# Fitting a minibinder to a sugar N-acetyltransferase

How does a small protein grip a surface that mixes greasy side chains, charged arginines and exposed backbone? Covering the greasy parts sheds water favorably, but each polar group buried along the way needs a new partner. That is the problem posed by this site on UDP-4-amino-4,6-dideoxy-N-acetyl-beta-L-altrosamine N-acetyltransferase from Pseudomonadaceae. Every structure and binding effect here is predicted by computer, not measured at the bench.

The target sequence: MSAVPAPTFQLRPVTLDDAALLLRWRNAEPVRQCMYNTAEIALPEHQRWLQRELANPASRHLLLERDGAPVGYASLADISERHRRCTWGFNLGDASQPRGTGLRMLALLAEQVFEVLQLEKICSEVLDFNAASLRVHQRLGFVAEGRLRRHIHRPDGVFDVEVLALFAEDWRRLRGPLLAELFDE

The starting minibinder, 67 residues long: MTKEEFLKLLKEFEENPPKDAEEIRKTLRENGITGLPFSPDKNTIGIEDMTLEELKAFLKRMYKILK

The predicted pose of the binder on its target:
């Protein structure tokens, strides 16, 4: 048995004080810069965007912390209490993290959606070539609901989008062993 | 890193494909690449969670975009 405690992961709400950190992560993403040739965003512009997003009741913005240090970003969009669903998104920060950090973040996000917000369904759209994301979604119990053919046009091709959903009842059946694997020693 | 430096790295990988995923990951980490954006602002999976085949496919797509 290790004497060193396992790292503690938690999701906390983003606040406006996080704007510079989130912008640093966005601007330090060299693949995005190379791929899309996107101009850097100035901090005041990013702060205004974040202020609007934090005031929006249909969205939630969260940071993943590992032992208190922010390591990833997760979001919920299109939160509908009437239709009992939302859409999720996520990014890791600008530092390399141990294997499984993304899966841990998304498992915690699913707990937020189903156990705290009491919604019934998480929607996700994944580019068809993003095998790593598809595999993570499969591990979490997502099922296919469709494919949007020739949906995304990029310099490197035209791609389908997989339309996926995770349902509260399925999450509740699978979460026990999964959470134990991810967060218990 | 500049676009030209990244293109040179991608061409080197294509000409001498690494057989070890960790070799690819090490090079990406050294150049500040921790995740793979598949569209702006969406669903970045960390390079530590990608298989060798997934990493190779990413490098091939980037080369097609940047060349």
């Amino acid at each position: 048995m290790s004497a060193v405690p396992a790292p503690t992961f938690q999701l906390r709400p983003v606040t406006l004080d996080d704007a510079a950190l989130l912008l640093r992560w966005r601007n330090a993403e060299p693949v995005r810069q190379c791929m899309y040739n996107t101009a850097e965003i100035a901090l005041p512009e990013h702060q205004r965007w974040l202020q609007r997003e934090l005031a929006n009741p249909a969205s939630r913005h969260l940071l993943l912390e590992r032992d208190g240090a922010p390591v990833g970003y997760a979001s919920l969009a299109d939160i509908s209490e009437r239709h009992r669903r939302c859409t999720w998104g996520f990014n890791l920060g600008d530092a390399s993290q141990p294997r499984g950090t993304g899966l841990r973040m998304l498992a915690l996000l699913a707990e937020q959606v189903f156990e705290v917000l009491q919604l019934e369904k998480i929607c996700s759209e994944v580019l068809d070539f993003n095998a790593a994301s598809l595999r993570v979604h499969q591990r979490l119990g997502f099922v296919a609901e469709g494919r949007l053919r020739r949906h995304i046009h990029r310099p490197d091709g035209v791609f389908d989008v997989e339309v996926l959903a995770l349902f509260a009842e399925d999450w509740r059946r699978l979460r026990g062993p999964l959470l134990a694997e991810l967060f218990d020693e | 890193m500049t676009k030209e430096e990244f293109l040179k790295l991608l061409k080197e990988f294509e000409e001498n494909p690494p057989k070890d995923a960790e070799e690819i990951r090490k090079t990406l980490r050294e150049n500040g690449i921790t995740g793979l954006p598949f569209s702006p602002d969406k669903n970045t999976i960390g390079i530590e969670d990608m298989t060798l085949e997934e990493l190779k496919a990413f490098l091939k797509r980037m080369y097609k975009i940047l060349k």

Each variant makes replacements in the working design, the best binder so far, and takes over only if predicted to bind better.

## E54H and F58R

In the binder's third helix, E54 rests against target A131 and A132 and forms a salt bridge with R135, while F58 touches target V31. Do E54H and F58R improve binding or spoil it?

They are predicted to spoil it badly, and no reliable pose emerges. Losing a charge pair while bringing arginine to a nonpolar contact may be responsible.

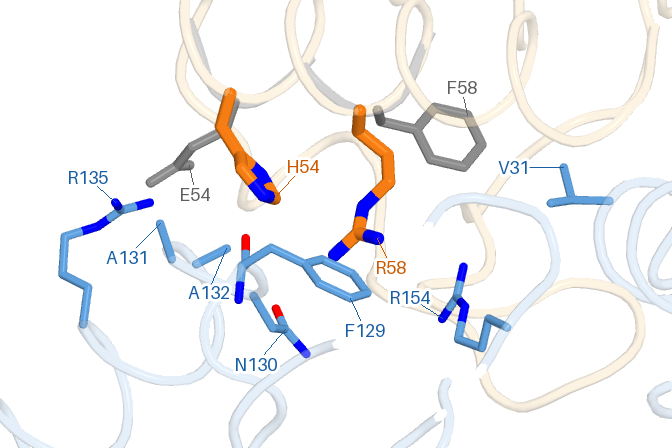
E54H and F58R laid onto the earlier pose near target V31 and R135, with old side chains gray, new ones orange and target residues blue. The close-ups each come from a single predicted structure, whose polar contacts are dashed; a bond that most other predictions lack is treated as absent in the text.

## S39N and D49N

In the binder's long loop, S39 grazes target Y36 and R154, while D49 lies against target R99 and hydrogen-bonds with G100 and R135. Does the S39N, D49N variant gain or lose affinity?

It loses much of its predicted affinity and cannot be placed with confidence. Perhaps these arginine-rich surroundings favor aspartate's negative charge.

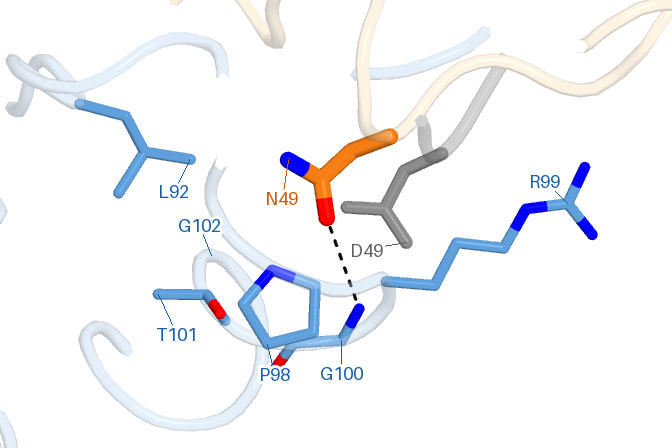
D49N beside target R99, G100 and T101.

## F6N and I45W

Binder F6, in the first helix, covers target V31 and C34; loop residue I45 nestles among target F90, A132, S133 and V136. Do F6N and I45W enhance affinity?

No, predicted affinity is diminished, and the pose is uncertain. Asparagine offers less nonpolar surface, and tryptophan may overfill isoleucine's space.

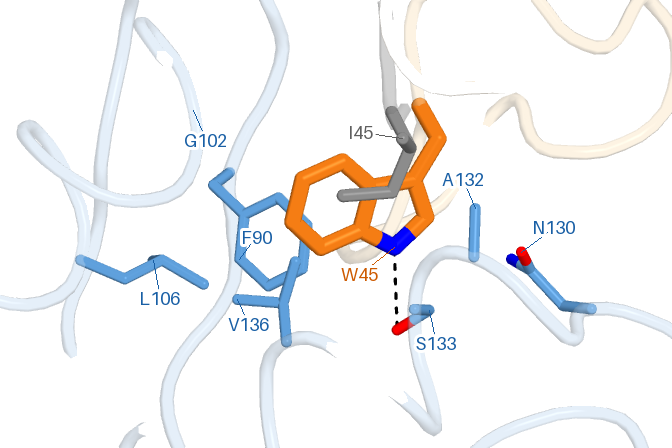
I45W among target F90, A132, S133 and V136.

## F6V, P37K, E48R and I65F

Binder F6 and loop residue P37 both touch target V31. Loop residue E48 hydrogen-bonds to target S96 and R99, and third-helix I65 meets target M35 and D156. Do F6V, P37K, E48R and I65F help or hurt?

They hurt severely in the prediction, leaving no trustworthy pose. Positive charge near target R99 is one suspect among several.

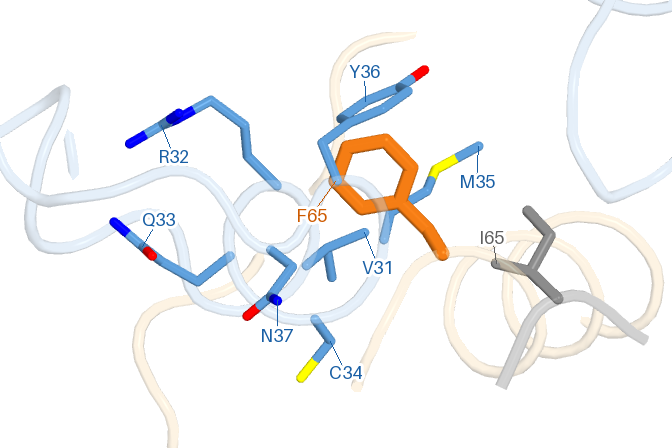
I65F laid onto the earlier pose near target C34, M35 and Y36.

## G35N, S39G, K42S and T44S

Three binder loop residues make only glancing contact: G35 with target E29, S39 with Y36 and R154, and K42 with F90 and N91. Binder T44 hydrogen-bonds to those last two. How does a variant with G35N, S39G, K42S and T44S stack up?

It is far ahead in predicted binding and becomes the working design. Binder N35 hydrogen-bonds to the backbone of target L92 and G93. The backbones of G39 and S42 bond to target R32, G39 also reaches Y36, and S44 holds target N91. Smaller side chains may let the loop settle closer, though no replacement can be credited alone.

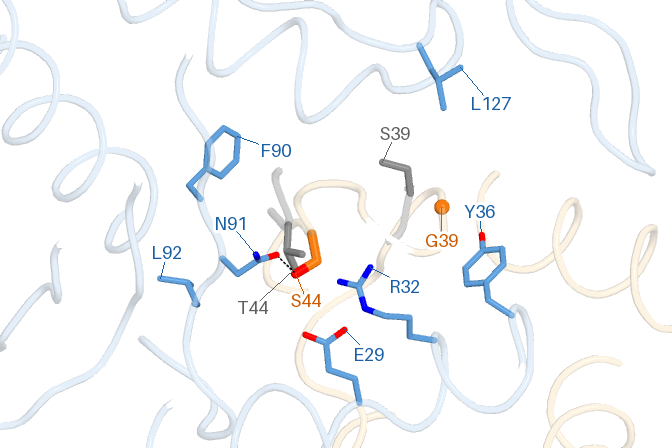
T44S and S39G with target R32, Y36, F90 and N91.

## G32L, I33V, E48K and M62Q

Binder loop residue G32 brushes target A28 and P30, I33 touches target V31, and E48 bonds to target S96. Third-helix M62 meets target M35. Do G32L, I33V, E48K and M62Q tend to improve or spoil binding?

They spoil predicted binding greatly. Without a dependable pose, charge reversal and lost nonpolar contact are only candidate causes.

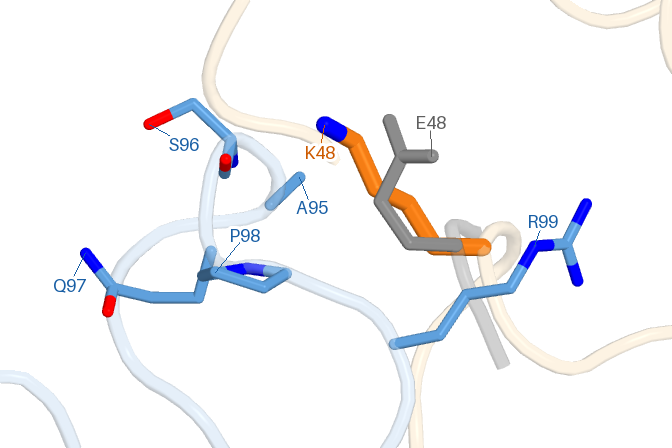
E48K beside target S96, P98 and R99.

## T34A and D41G

In the binder loop, T34 lies on target A95 and S96 and hydrogen-bonds to the backbone of D94; D41 skims target R32. Is affinity gained or lost with T34A and D41G?

Predicted affinity falls. A34 keeps the packing but has no hydroxyl for the bond, and binder G39 and S42 release target R32. Either the missing hydroxyl or a floppier loop could explain it.

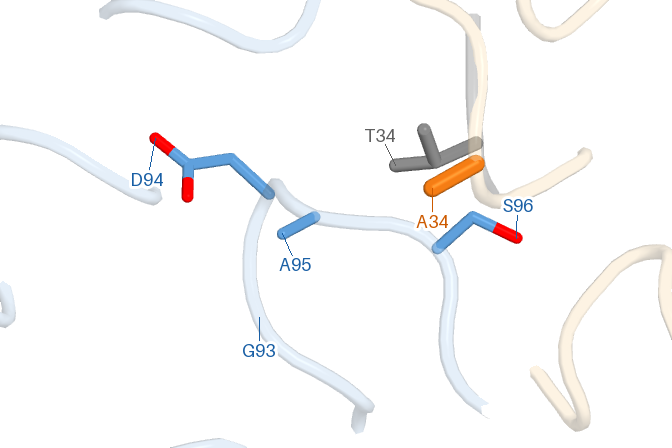
T34A beside target D94, A95 and S96.

## N35G, G39S, D41G and S42H

Binder N35 bonds to target L92 and G93, while G39 and S42 bond to target R32, which D41 grazes. Is affinity enhanced by N35G, G39S, D41G and S42H?

No, it is predicted to drop sharply. The binder shifts, G35 only brushes target V31, and the other three make no lasting contact. Losing the loop's hydrogen bonds is the likely cost.

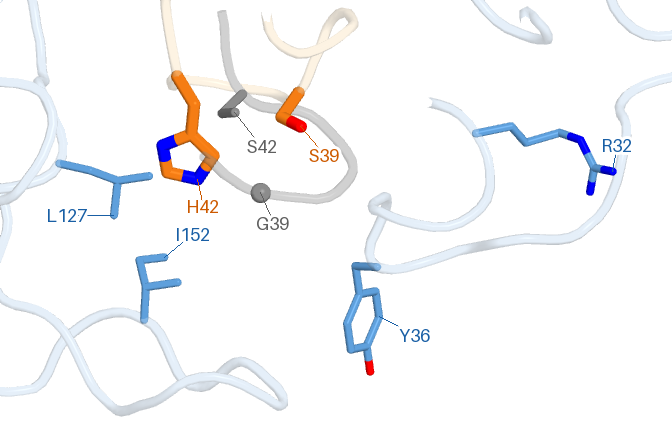
S42H and G39S near target R32 and Y36.

## I33H, N43H, M50E and T51E

Along the binder loop, I33 touches target V31, and N43 sits against target G89 and F90, bonding to the latter's backbone. Binder M50 and T51 just reach target R135. Are I33H, N43H, M50E and T51E helpful, harmful or neutral?

Very harmful, by the prediction, with no clear pose. Histidine may fit poorly at either position, and acids near target R135 do not rescue the combination.

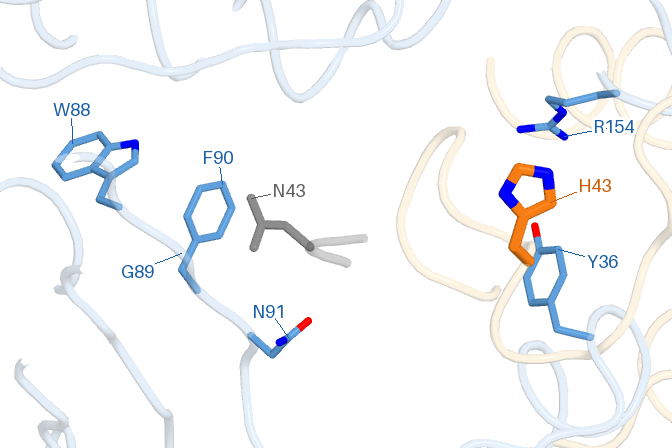
N43H laid onto the earlier pose near target G89, F90 and N91.

## N35S and F58E

Binder N35 holds the backbone of target L92 and G93, and F58 leans on target V31. Where do N35S and F58E stand against the working design?

Ahead in computed binding, so both are carried forward. In a shifted pose, S35 rests on target L92 and E58 grazes target F129. Binder P37 now meets target F129 and N130, and T34 bonds to the backbone of target A95. The gain may come from this reseating, since the new side chains touch little.

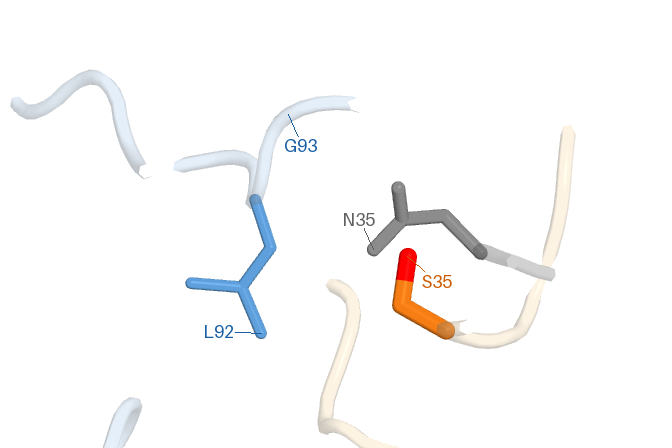
N35S beside target L92 and G93.

## S44F and I65R

Binder S44 now hydrogen-bonds to the backbone of target L92, and I65 contacts target M35 and D156. Do S44F and I65R improve binding or spoil it?

Modelled binding is badly spoiled, even though R65 forms a salt bridge with target D156. F44 lies on target N91 without serine's bond, and the binder moves, pulling P37 off target F129. The ring may pry the loop out of place.

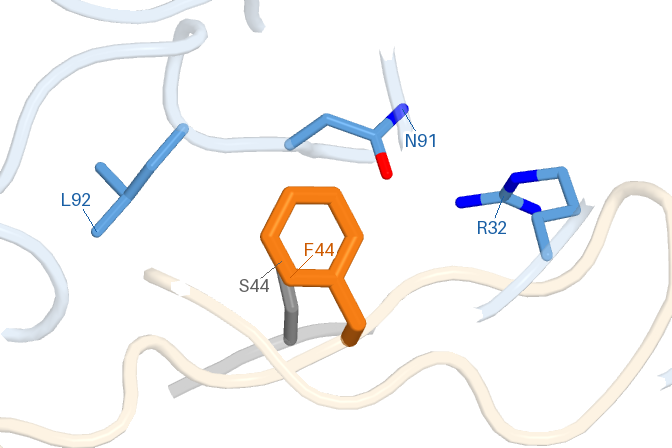
S44F near target R32, N91 and L92.

## K3E, S35G, S44F and E58F

Binder K3, in the first helix, touches target C34; S35 and S44 both engage target L92; E58 skims target F129. Does the variant with K3E, S35G, S44F and E58F gain or lose affinity?

It is expected to lose heavily. F44 makes only faint contacts and the other three make no steady ones. Giving up both holds on target L92 probably contributes.

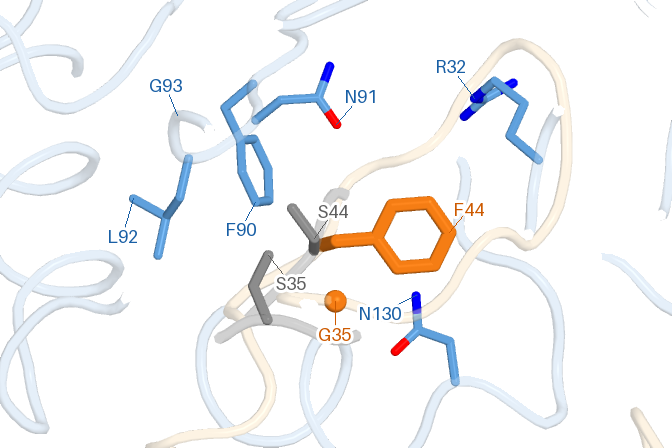
S44F and S35G with target F90, N91, L92 and G93.

## F38I and D41I

Binder loop residue F38 covers target V31 and R32, its backbone bonding to Y36; binder D41 has no steady partner. Do F38I and D41I enhance affinity?

No, computed affinity is greatly diminished. The pose changes, with I38 against target F129 and N130, which binder P37 vacates, and I41 against target E125. The new packing apparently cannot repay what it displaces.

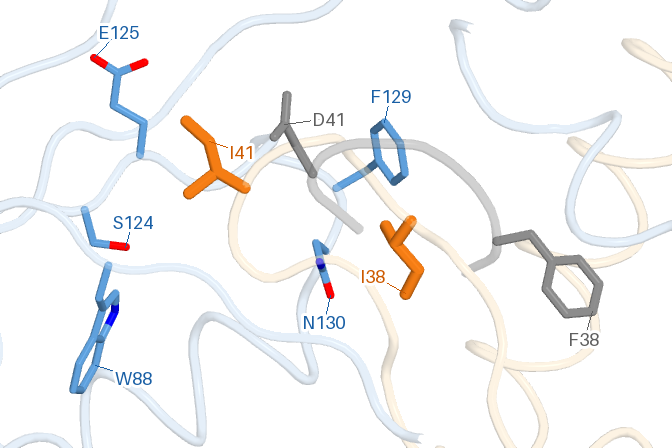
F38I and D41I near target E125, F129 and N130, with the old binder laid onto the new pose.

## N43W and E48Y

Binder N43 pairs backbone to backbone with target F90 and also bonds to N130; E48 lies along target P98 and R99. Would you expect N43W and E48Y to help or hurt?

They are predicted to hurt a great deal, and no convincing pose results. Tryptophan may be too bulky beside the target strand, while tyrosine removes a charge that complements target R99.

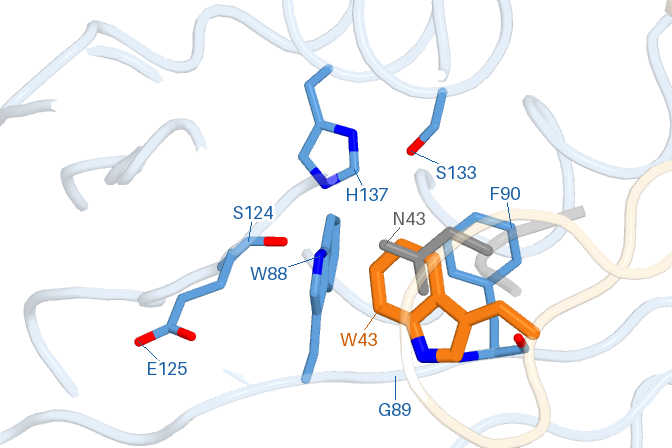
N43W among target F90, S124, E125 and S133.

## S42H and S44T

The backbone of binder S42 bonds to target N130, and S44 bonds to target L92. How do S42H and S44T compare with the working design?

Far behind in predicted binding. The binder shifts, and both new side chains meet target M35. T44 keeps the L92 bond and adds one to target F90, so its contacts do not explain the loss. Histidine at 42 may unseat the loop.

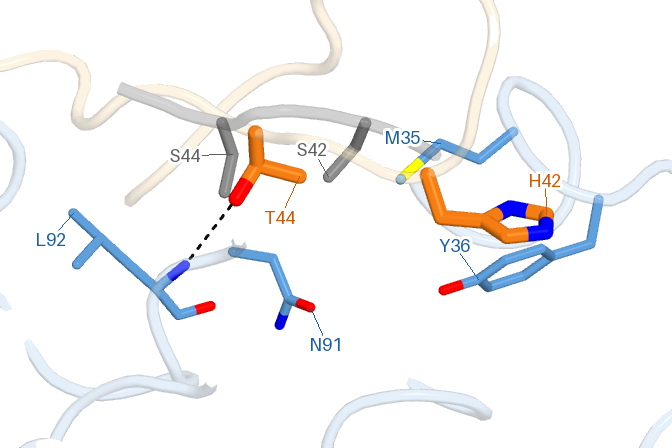
S42H and S44T near target M35, N91 and L92, with the old binder laid onto the new pose.

## S35F, D49M, R61L and L66F

Binder S35 touches target L92, and D49 bonds to target G100 and R135. In the third helix, R61 touches target F129 and pairs with D156, while L66 covers target C34 and M35. Is binding improved or spoiled by S35F, D49M, R61L and L66F?

Severely spoiled, the prediction says, with no settled pose. These nonpolar side chains cannot supply the old polar links, which plausibly matters.

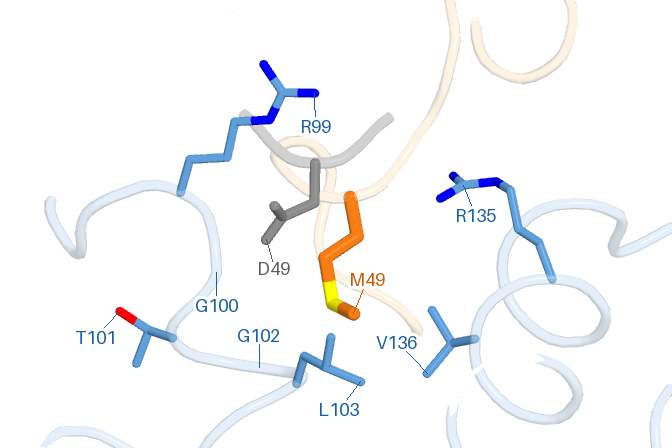
D49M near target R99, G100 and R135.

## G39Y and E48R

Binder G39 lightly touches target E29, R32 and Y36, and E48 lies against target P98 and R99. Do G39Y and E48R gain affinity or lose it?

They lose a lot of predicted affinity. Y39 reaches target L127, F129 and R154, and R48 bonds to the backbone of target Q97, but binder S35 and S42 lose their holds on target L92 and N130. Loop distortion and repulsion from target R99 may outweigh the additions.

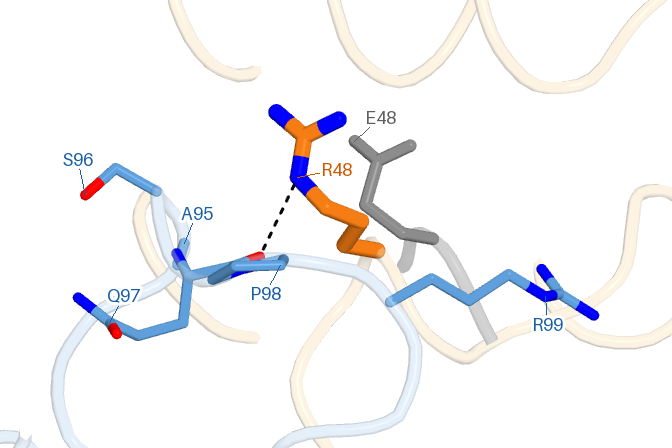
E48R beside target Q97, P98 and R99.

## S35N and N43Q

Binder S35 rests on target L92, and N43 bonds through its backbone to target F90 and N130. Do S35N and N43Q enhance affinity?

Yes, predicted affinity is enhanced, and both are kept. N35 retains the L92 contact and bonds to the backbone of target G93. Q43 preserves the earlier bonds and adds others to target S124, S133 and the backbone of E125. Glutamine's extra carbon probably brings its amide within reach, though both replacements may contribute.

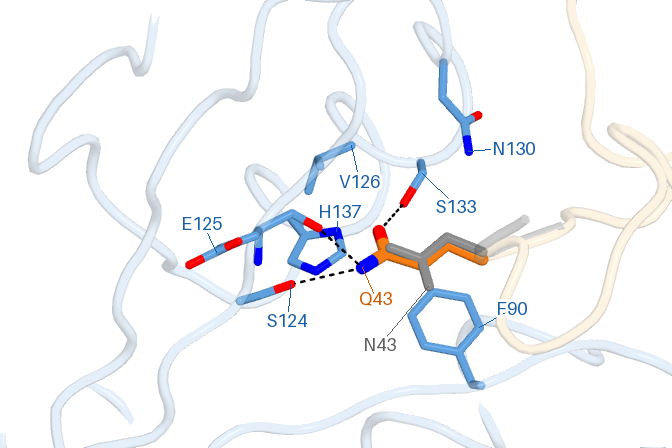
N43Q among target F90, S124, E125 and S133.

## What does this target want?

That last variant is the best overall, with far better predicted binding than the start and a confidently modelled interface. It carries G35N, S39G, K42S, N43Q, T44S and F58E.

Its sequence: MTKEEFLKLLKEFEENPPKDAEEIRKTLRENGITNLPFGPDSQSIGIEDMTLEELKAELKRMYKILK

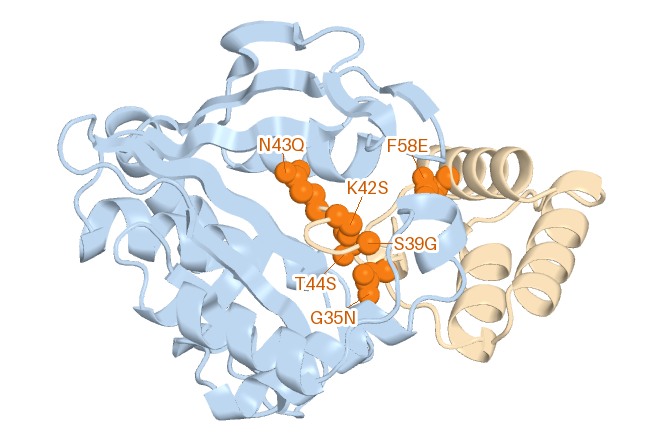
The final complex, with the target pale blue, the binder pale orange and side chains that differ from the start as orange spheres.

The predictions favor a binder loop that hydrogen-bonds along target F90 to A95. That means threonine at binder position 34, asparagine or serine at 35, glycine at 39, serines at 42 and 44, and glutamine at 43.

Around those bonds, they favor keeping nonpolar contacts: binder F6 and F38 on target V31, P37 on target F129, I45 on target V136, and M62 and I65 on target M35. They also favor keeping binder acids E48, D49 and E54 near target R99 and R135, and binder R61 beside target D156.

They disfavor aromatic rings at binder positions 35, 39 and 42 to 45, positive charge at 48, and loss of the acid at 49. Because the replacements all come in groups, each of these preferences remains an inference.